Interviewer: The target is riboflavin synthase from the FCB group: MFTGIVEEVGKIDNIIQRGKARIFTVRSKKLIKEIKIGDSIAINGVCLTVFERQTDRFKVEAVEETIKKTNLGDLKTGDLVNLELSLKLEERLGGHIVLGHVDTTGTIKSIKKLKNSWIFEIEFPEKFGRYIISEGSIAVDGISLTVAELDANRFKVSIIPFTWENTNLKFRKVGDRVNLEFDFFGKYVERFLKTMEVKLWREG

The starting minibinder is: SEFDLPDDSLEAALYFLAILEAFVRAKERRVARVAAGASPGEQRAYAREQLGVPYRYLRQLRALIRRLKEERARQ

Backbone model:
């Protein structure tokens, strides 16, 4: 499980093609001190398993489906990526919760700088529109953000200065493909409240 | 489905609340850690951005659980 709090902006140090999969070597100055082999780490919101670590870098492998389904297929040496180490609390609560699975990709259509924020407009496949909630949360490249505006195939997010400075968003440009993960907690809360309201109404 | 919820409505709500509370507490710790070097104003802005929606979910779920407990107590 991941919170969508980017802990570090890492750098792609090397990419090795391994059949149809890819091995990414990722440079980390901060999280590397906490990373252990076998840990789950989100890279631009994609959950991967660390299989090797060194003093200042670690290795993960992305299978063909992950490369095709996410913007990890677009990565080049030198690219900057959002890093978050997984939470392990969900396993102790009697269930495996695997958050950090990218649902789809979107494309940045505009970036507008305001006095105290930036507005990113992101286009997404319209079939996923039912999973996006206005004023709800969405993860963009593993960054938890609030949906400010929502249309059939586009949404807008407002980026505060702290998020701009501490994520890879300041290095993104119009046309870039970003990973999108929908807010499963928001969907479960909404469905749960709806289901419980129906039960209370029927019993009343 | 990422959650296996109990069949009983109150039990299901309490189970989900425990998960959501654990998630929110972990997210609170990460917000504080990531923003520790920022100004107090930036810390508050970032916390509002990251925790506002999760706190709304907690309030809604806790309110529903109170109603379910009151209803059960009347039976």
């Amino acid at each position: 499980m991941f919170t969508g709090i980017v802990e570090e902006v890492g750098k792609i140090d090397n990419i090795i093609q391994r059949g149809k999969a890819r091995i990414f070597t990722v440079r980390s100055k901060k999280l590397i001190k906490e990373i252990k082999i076998g840990d789950s780490i989100a890279i631009n919101g994609v959950c991967l398993t660390v299989f090797e670590r060194q003093t200042d870098r670690f290795k993960v492998e992305a299978v063909e489906e992950t490369i095709k389904k996410t913007n990890l297929g677009d990565l080049k040496t030198g690219d900057l990526v959002n890093l978050e180490l997984s939470l392990k609390l969900e396993e102790r609560l009697g269930g495996h919760i695997v958050l950090g699975h990218v649902d789809t990709t979107g494309t940045i259509k505009s970036i507008k700088k305001l006095k105290n924020s930036w507005i990113f407009e992101i286009e997404f496949p319209e079939k996923f529109g039912r999973y996006i909630i206005s004023e709800g949360s969405i993860a963009v490249d593993g960054i938890s953000l609030t949906v400010a505006e929502l249309d059939a195939n586009r949404f807008k997010v407002s980026i505060i200065p702290f998020t701009w400075e501490n994520t890879n968003l300041k290095f993104r440009k119009v046309g870039d493909r970003v990973n999108l993960e929908f807010d499963f907690f928001g969907k479960y809360v909404e469905r749960f409240l709806k289901t419980m309201e129906v039960k209370l109404w029927r019993e009343g | 489905s990422e959650f296996d919820l109990p069949d009983d409505s109150l039990e299901a709500a309490l189970y989900f609340l425990a998960i959501l509370e654990a998630f929110v507490r972990a997210k609170e710790r990460r917000v504080a850690r990531v923003a520790a070097g920022a100004s107090p104003g930036e810390q508050r802005a970032y916390a509002r951005e990251q925790l506002g929606v999760p706190y709304r979910y907690l309030r809604q779920l806790r309110a529903l659980i109170r109603r379910l407990k009151e209803e059960r107590a009347r039976q």

Designer: All structures and binding effects here are computed, and none of these binders has been made or measured.

Interviewer: What do the binder swaps F3S and R33K do together?

Designer: In the starting design, our reference, loop residue F3 has no lasting hold on the target, while R33 in helix 1 forms a salt bridge with target E34. Predicted binding stays about the same, so neither swap is kept. S3 also finds no partner, and K33 pairs with target E7 as well as E34. One positive side chain apparently stands in for another.

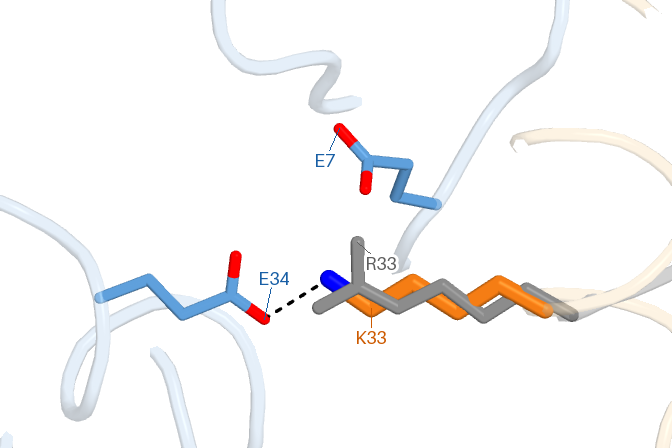
R33K beside target E7 and E34, with the old side chain gray, the new one orange and target residues blue. Each close-up shows one of several predicted models, with close polar atoms joined by dashes; the text counts only contacts that most of the models share.

Interviewer: How about A18I with V31F, both in helix 1?

Designer: A18 makes no consistent contact, and V31 rests against target I5. This variant is predicted to weaken binding and is dropped. It has no reliable modelled placement on the target. Phenylalanine may be too bulky beside I5, but either swap could be responsible.

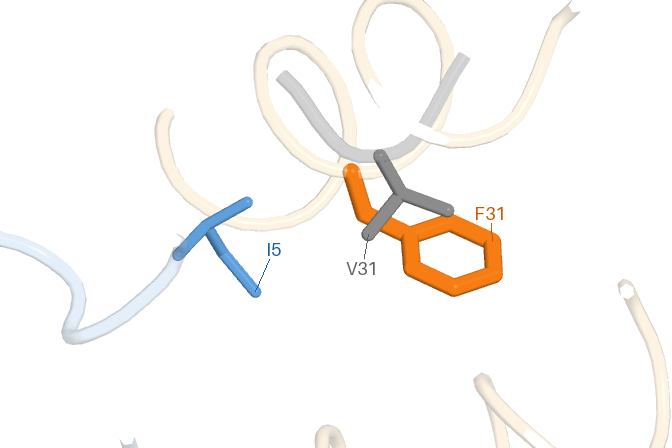
V31F with target I5.

Interviewer: And L61F, in helix 2?

Designer: L61 lies against target F192. The swap leaves predicted binding essentially unchanged, so leucine stays. The new ring meets target V189 instead, and binder L68 gains contact with target M196. It looks like an even trade between hydrophobic contacts.

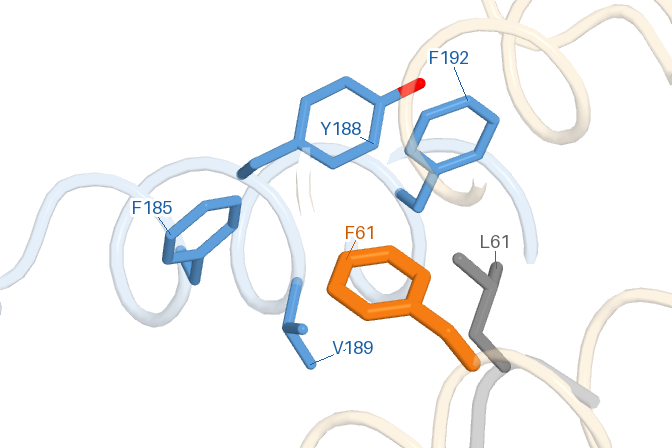
L61F with target F185, Y188, V189 and F192.

Interviewer: What happens with R33S?

Designer: This replaces the arginine that bridges to target E34. Binding is expected to hold about level, and the reference stands. Serine makes no lasting contact, and binder A13 slips off target F192. The bridge seems dispensable, perhaps because water competes well for such charges.

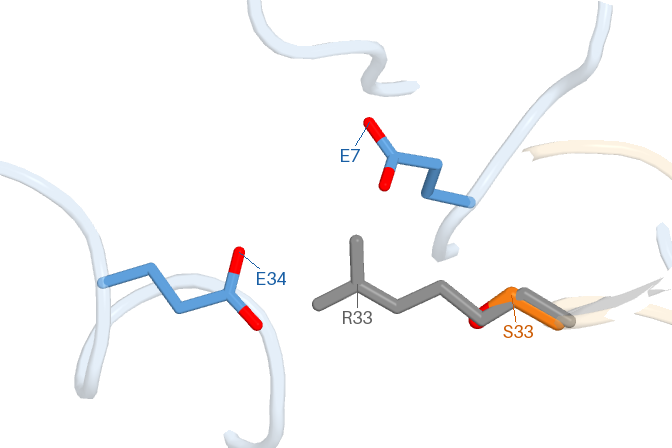
R33S with target E7 and E34.

Interviewer: What about A38W?

Designer: A38 sits in the loop between the helices, touching target F162. Tryptophan there is predicted to weaken binding, so alanine remains. The variant's bound arrangement is too uncertain to read contacts from, though the large, rigid indole may not fit beside F162.

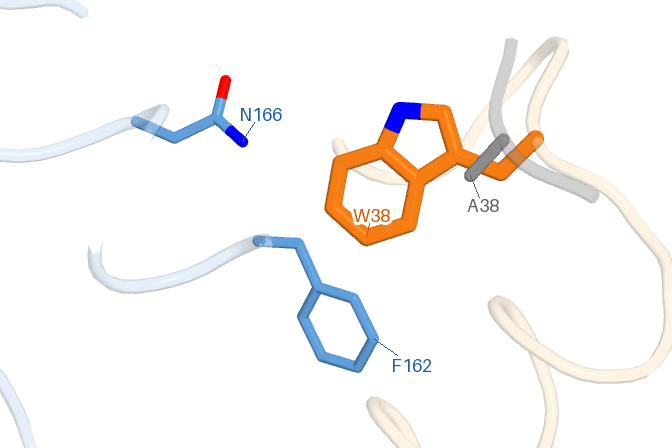
A38W with target F162 and N166.

Interviewer: How does Q50F fare?

Designer: Q50, in helix 2, leans on target I5 and hydrogen-bonds to the backbone of target S144. The swap is predicted to weaken binding and is set aside. Again no dependable complex emerges. A phenyl ring cannot replace the amide's hydrogen bond and needs more room, and either could matter.

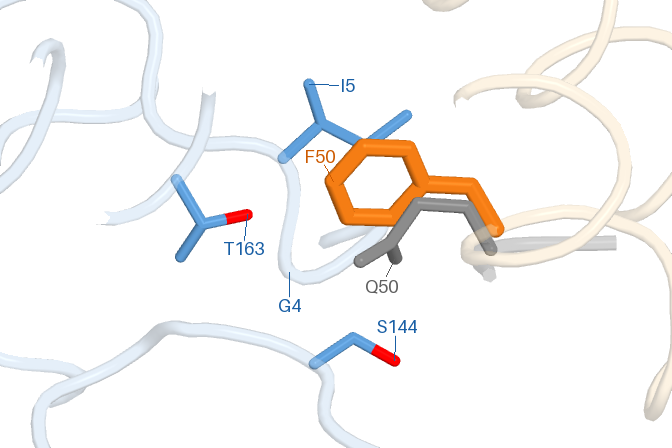
Q50F with target G4, I5, S144 and T163.

Interviewer: And next door, E49L?

Designer: E49 touches target I160 and hydrogen-bonds to target T163. Little change in binding is predicted, so glutamate stays. Leucine keeps the I160 contact without the hydrogen bond. Elsewhere, binder L68 gains target M196, while binder A13 and Y46 lose target F192 and I160 respectively. The bond to T163 appears to contribute little.

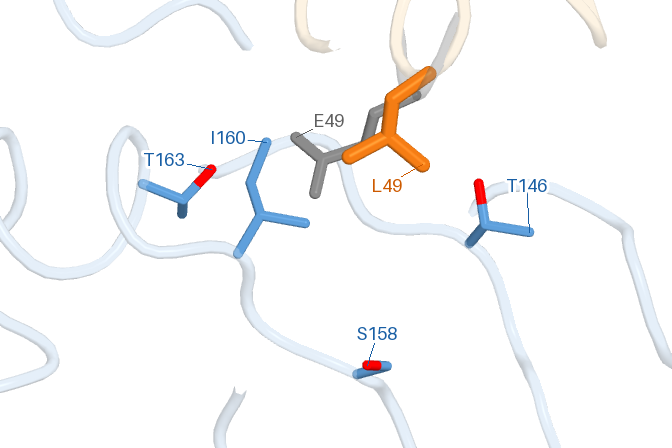
E49L with target T146, S158, I160 and T163.

Interviewer: What does S9P do?

Designer: S9 sits early in helix 1, against target M196. Proline is predicted to strengthen binding, and this variant becomes the reference. P9 itself only grazes target K199, but binder F3 now meets target F184 and binder L68 meets M196, while binder A13 loses target F192. Proline often suits the first turn of a helix, so it may help by stiffening the backbone and positioning the preceding loop.

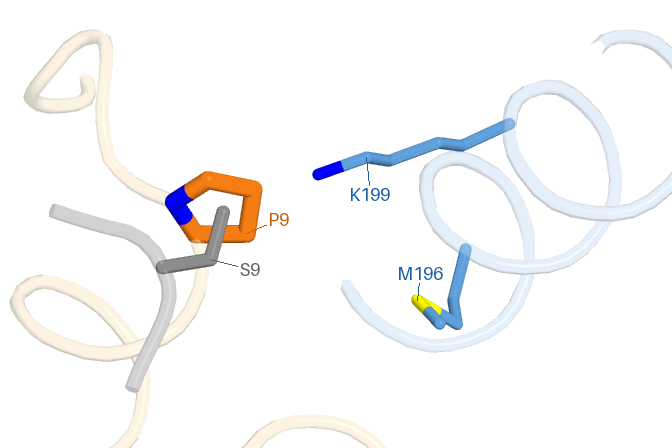
S9P with target M196 and K199.

Interviewer: With P9 in place, what about Y57H?

Designer: Y57, in helix 2, hydrogen-bonds to target D183 and lies across it and target F185, G186 and V189. Computed binding is much the same, and tyrosine is retained. Histidine keeps only G186 and V189. Binder A13 and L61 pick up target F192, which may offset the loss, although binder L68 lets go of target M196.

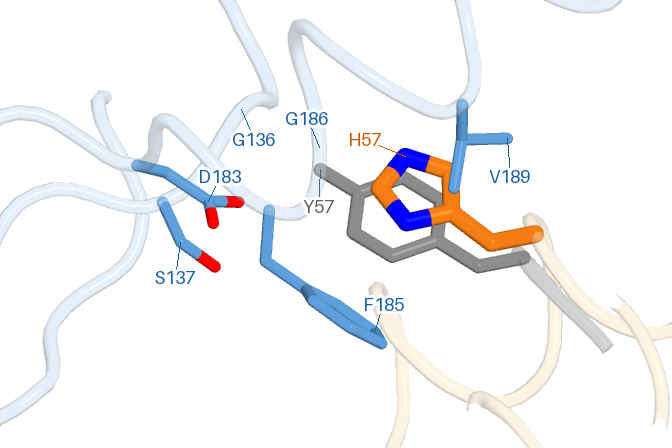
Y57H with target G136, S137, D183, F185, G186 and V189.

Interviewer: What comes of pairing S1W with A38Q?

Designer: S1, at the binder's tip, just brushes target Y188, and A38 touches target F162. The pair makes no appreciable difference to predicted binding and is not carried forward. W1 spreads over target Y188, R191 and F192, and Q38 still meets F162. The backbone of binder E2 gains a hydrogen bond to Y188, while binder L68 loses target M196. Extra contacts at a chain end may be worth little if a flexible segment must be pinned down to make them.

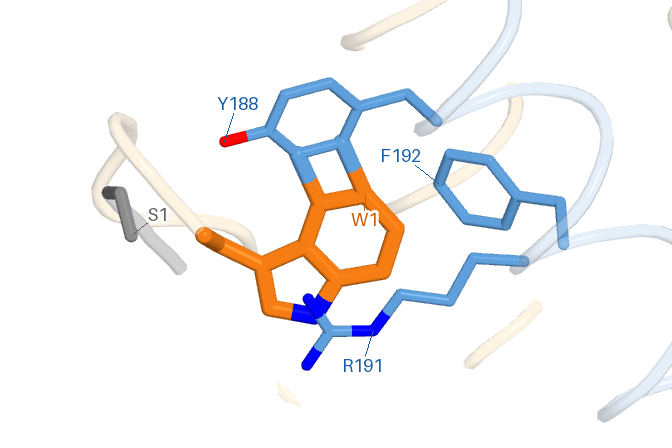
S1W with target Y188, R191 and F192, the old binder overlaid on the new pose.

Interviewer: And F3L?

Designer: In this reference, F3 nestles against target F184 and Y188, and its backbone hydrogen-bonds to Y188. The swap is predicted to strengthen binding, so L3 joins P9 in the reference. Leucine keeps those same interactions, and binder V53 loses target G136, so the contacts don't explain the gain. The smaller side chain may simply fit more comfortably. The earlier tolerance of serine comes from a design where position 3 is not engaged.

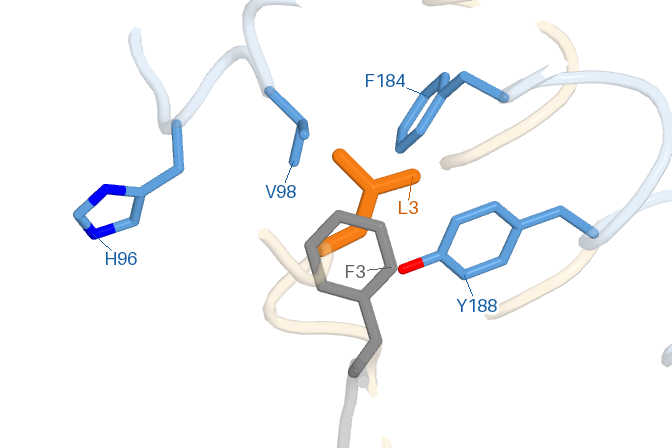
F3L with target H96, V98, F184 and Y188, the old binder overlaid on the new pose.

Interviewer: What is the effect of Y46K?

Designer: Y46, in helix 2, covers target I5, I160 and F162. Predicted binding hardly moves, so the reference keeps tyrosine. Lysine gives up I5, holds the other two and hydrogen-bonds to target T163, while binder A22 loses target L93. Its long carbon chain probably replaces part of the ring's surface.

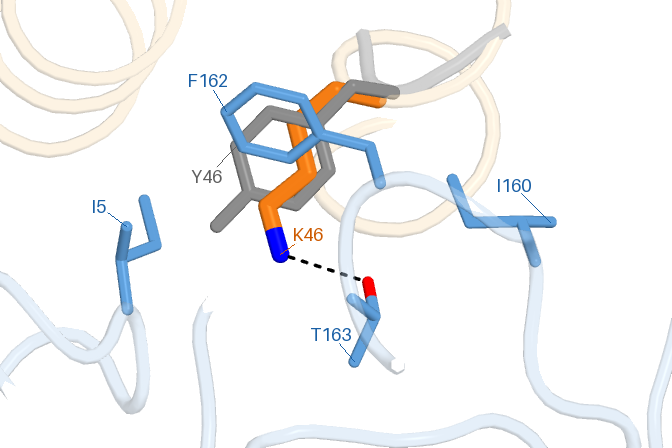
Y46K with target I5, I160, F162 and T163.

Interviewer: How about A22Y together with L61M?

Designer: A22 in helix 1 touches target L93, and L61 touches target F192. Together the swaps are predicted to strengthen binding, and both enter the reference. Y22 extends to target M1 and L89 as well as L93, and flexible M61 spans target V189 and F192. Each plausibly buries more hydrophobic surface, but neither appears alone, so the credit cannot be divided.

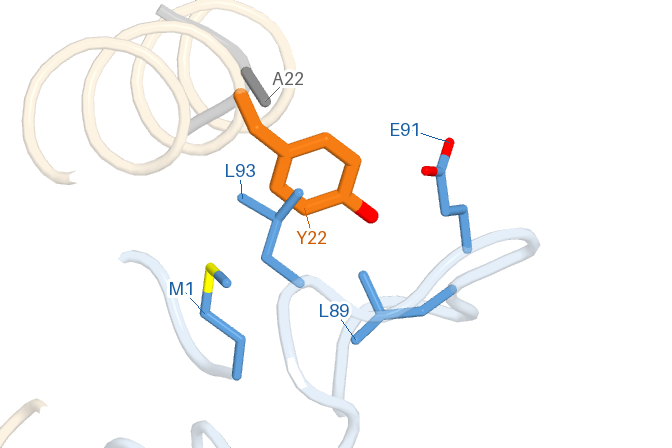
A22Y with target M1, L89, E91 and L93.

Interviewer: What about the charge reversal E2K?

Designer: E2, in the opening loop, now forms salt bridges with target K187 and R191 and a hydrogen bond with target Y188. Modelled binding comes out about equal, and E2 stays. Lysine loses those bonds and only skims target F184 and Y188. As at position 33, the salt bridges seem to add little net benefit.

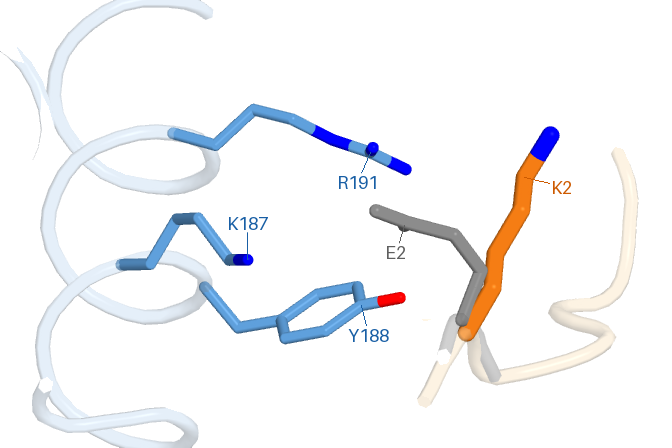
E2K with target K187, Y188 and R191.

Interviewer: And Q60R with M61V, in helix 2?

Designer: Q60 lies against target V189 and L193, and M61 against V189 and F192. This variant is predicted to weaken binding greatly, and both swaps are discarded. R60 keeps V189 and gains a salt bridge with target E190, but leaves L193. V61 scarcely reaches V189, and both it and binder A13 lose F192. Thinner hydrophobic coverage is a likely cause, and valine also suits helices poorly, though the effects of the two swaps cannot be separated.

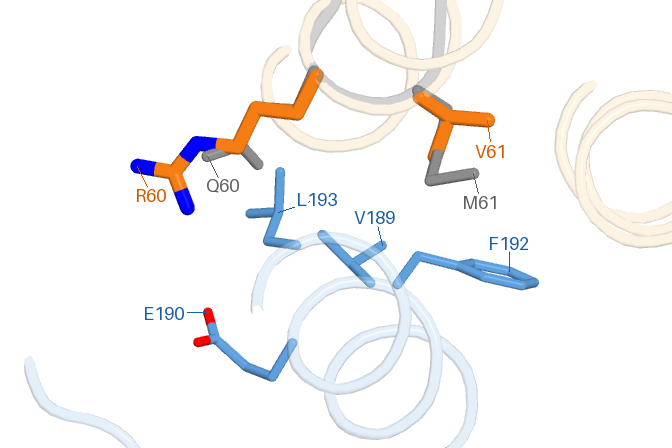
Q60R and M61V with target V189, E190, F192 and L193.

Interviewer: Which design comes out best overall?

Designer: The one carrying F3L, S9P, A22Y and L61M, which is predicted to bind far more strongly than the start: SELDLPDDPLEAALYFLAILEYFVRAKERRVARVAAGASPGEQRAYAREQLGVPYRYLRQMRALIRRLKEERARQ

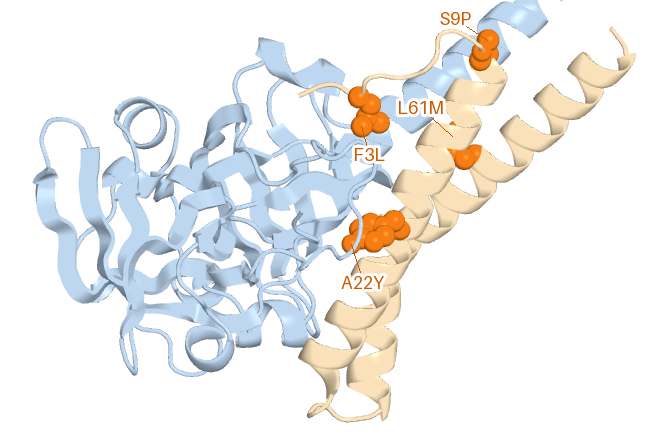
The whole final complex, with the target pale blue, the binder pale orange and side chains that differ from the start as orange spheres.

Interviewer: So what does this target want from a binder?

Designer: The predictions favor well-fitted hydrophobic coverage of the target helix bearing F184, F185, Y188, V189 and F192. Binder L3, F16, Y57, M61 and L64 supply much of it, with proline at 9 possibly setting up the opening loop. They also favor tyrosine at 22, over target M1, L89 and L93, in combination with methionine at 61.

Around target I5 and F162, they favor keeping compact V31 and A38, though glutamine seems tolerated at 38, along with the hydrogen-bonding Q50. Binder K27 and R30 add bonds to the target backbone there, but no variant probes them.

The swaps to avoid are large aromatics at 38 and 50, and possibly at 31, and arginine at 60 paired with short, branched valine at 61. Positions 2, 33, 46, 49 and 57 each accept a change with little predicted effect, so an extra salt bridge or hydrogen bond looks like a poor reason to give up a close hydrophobic fit.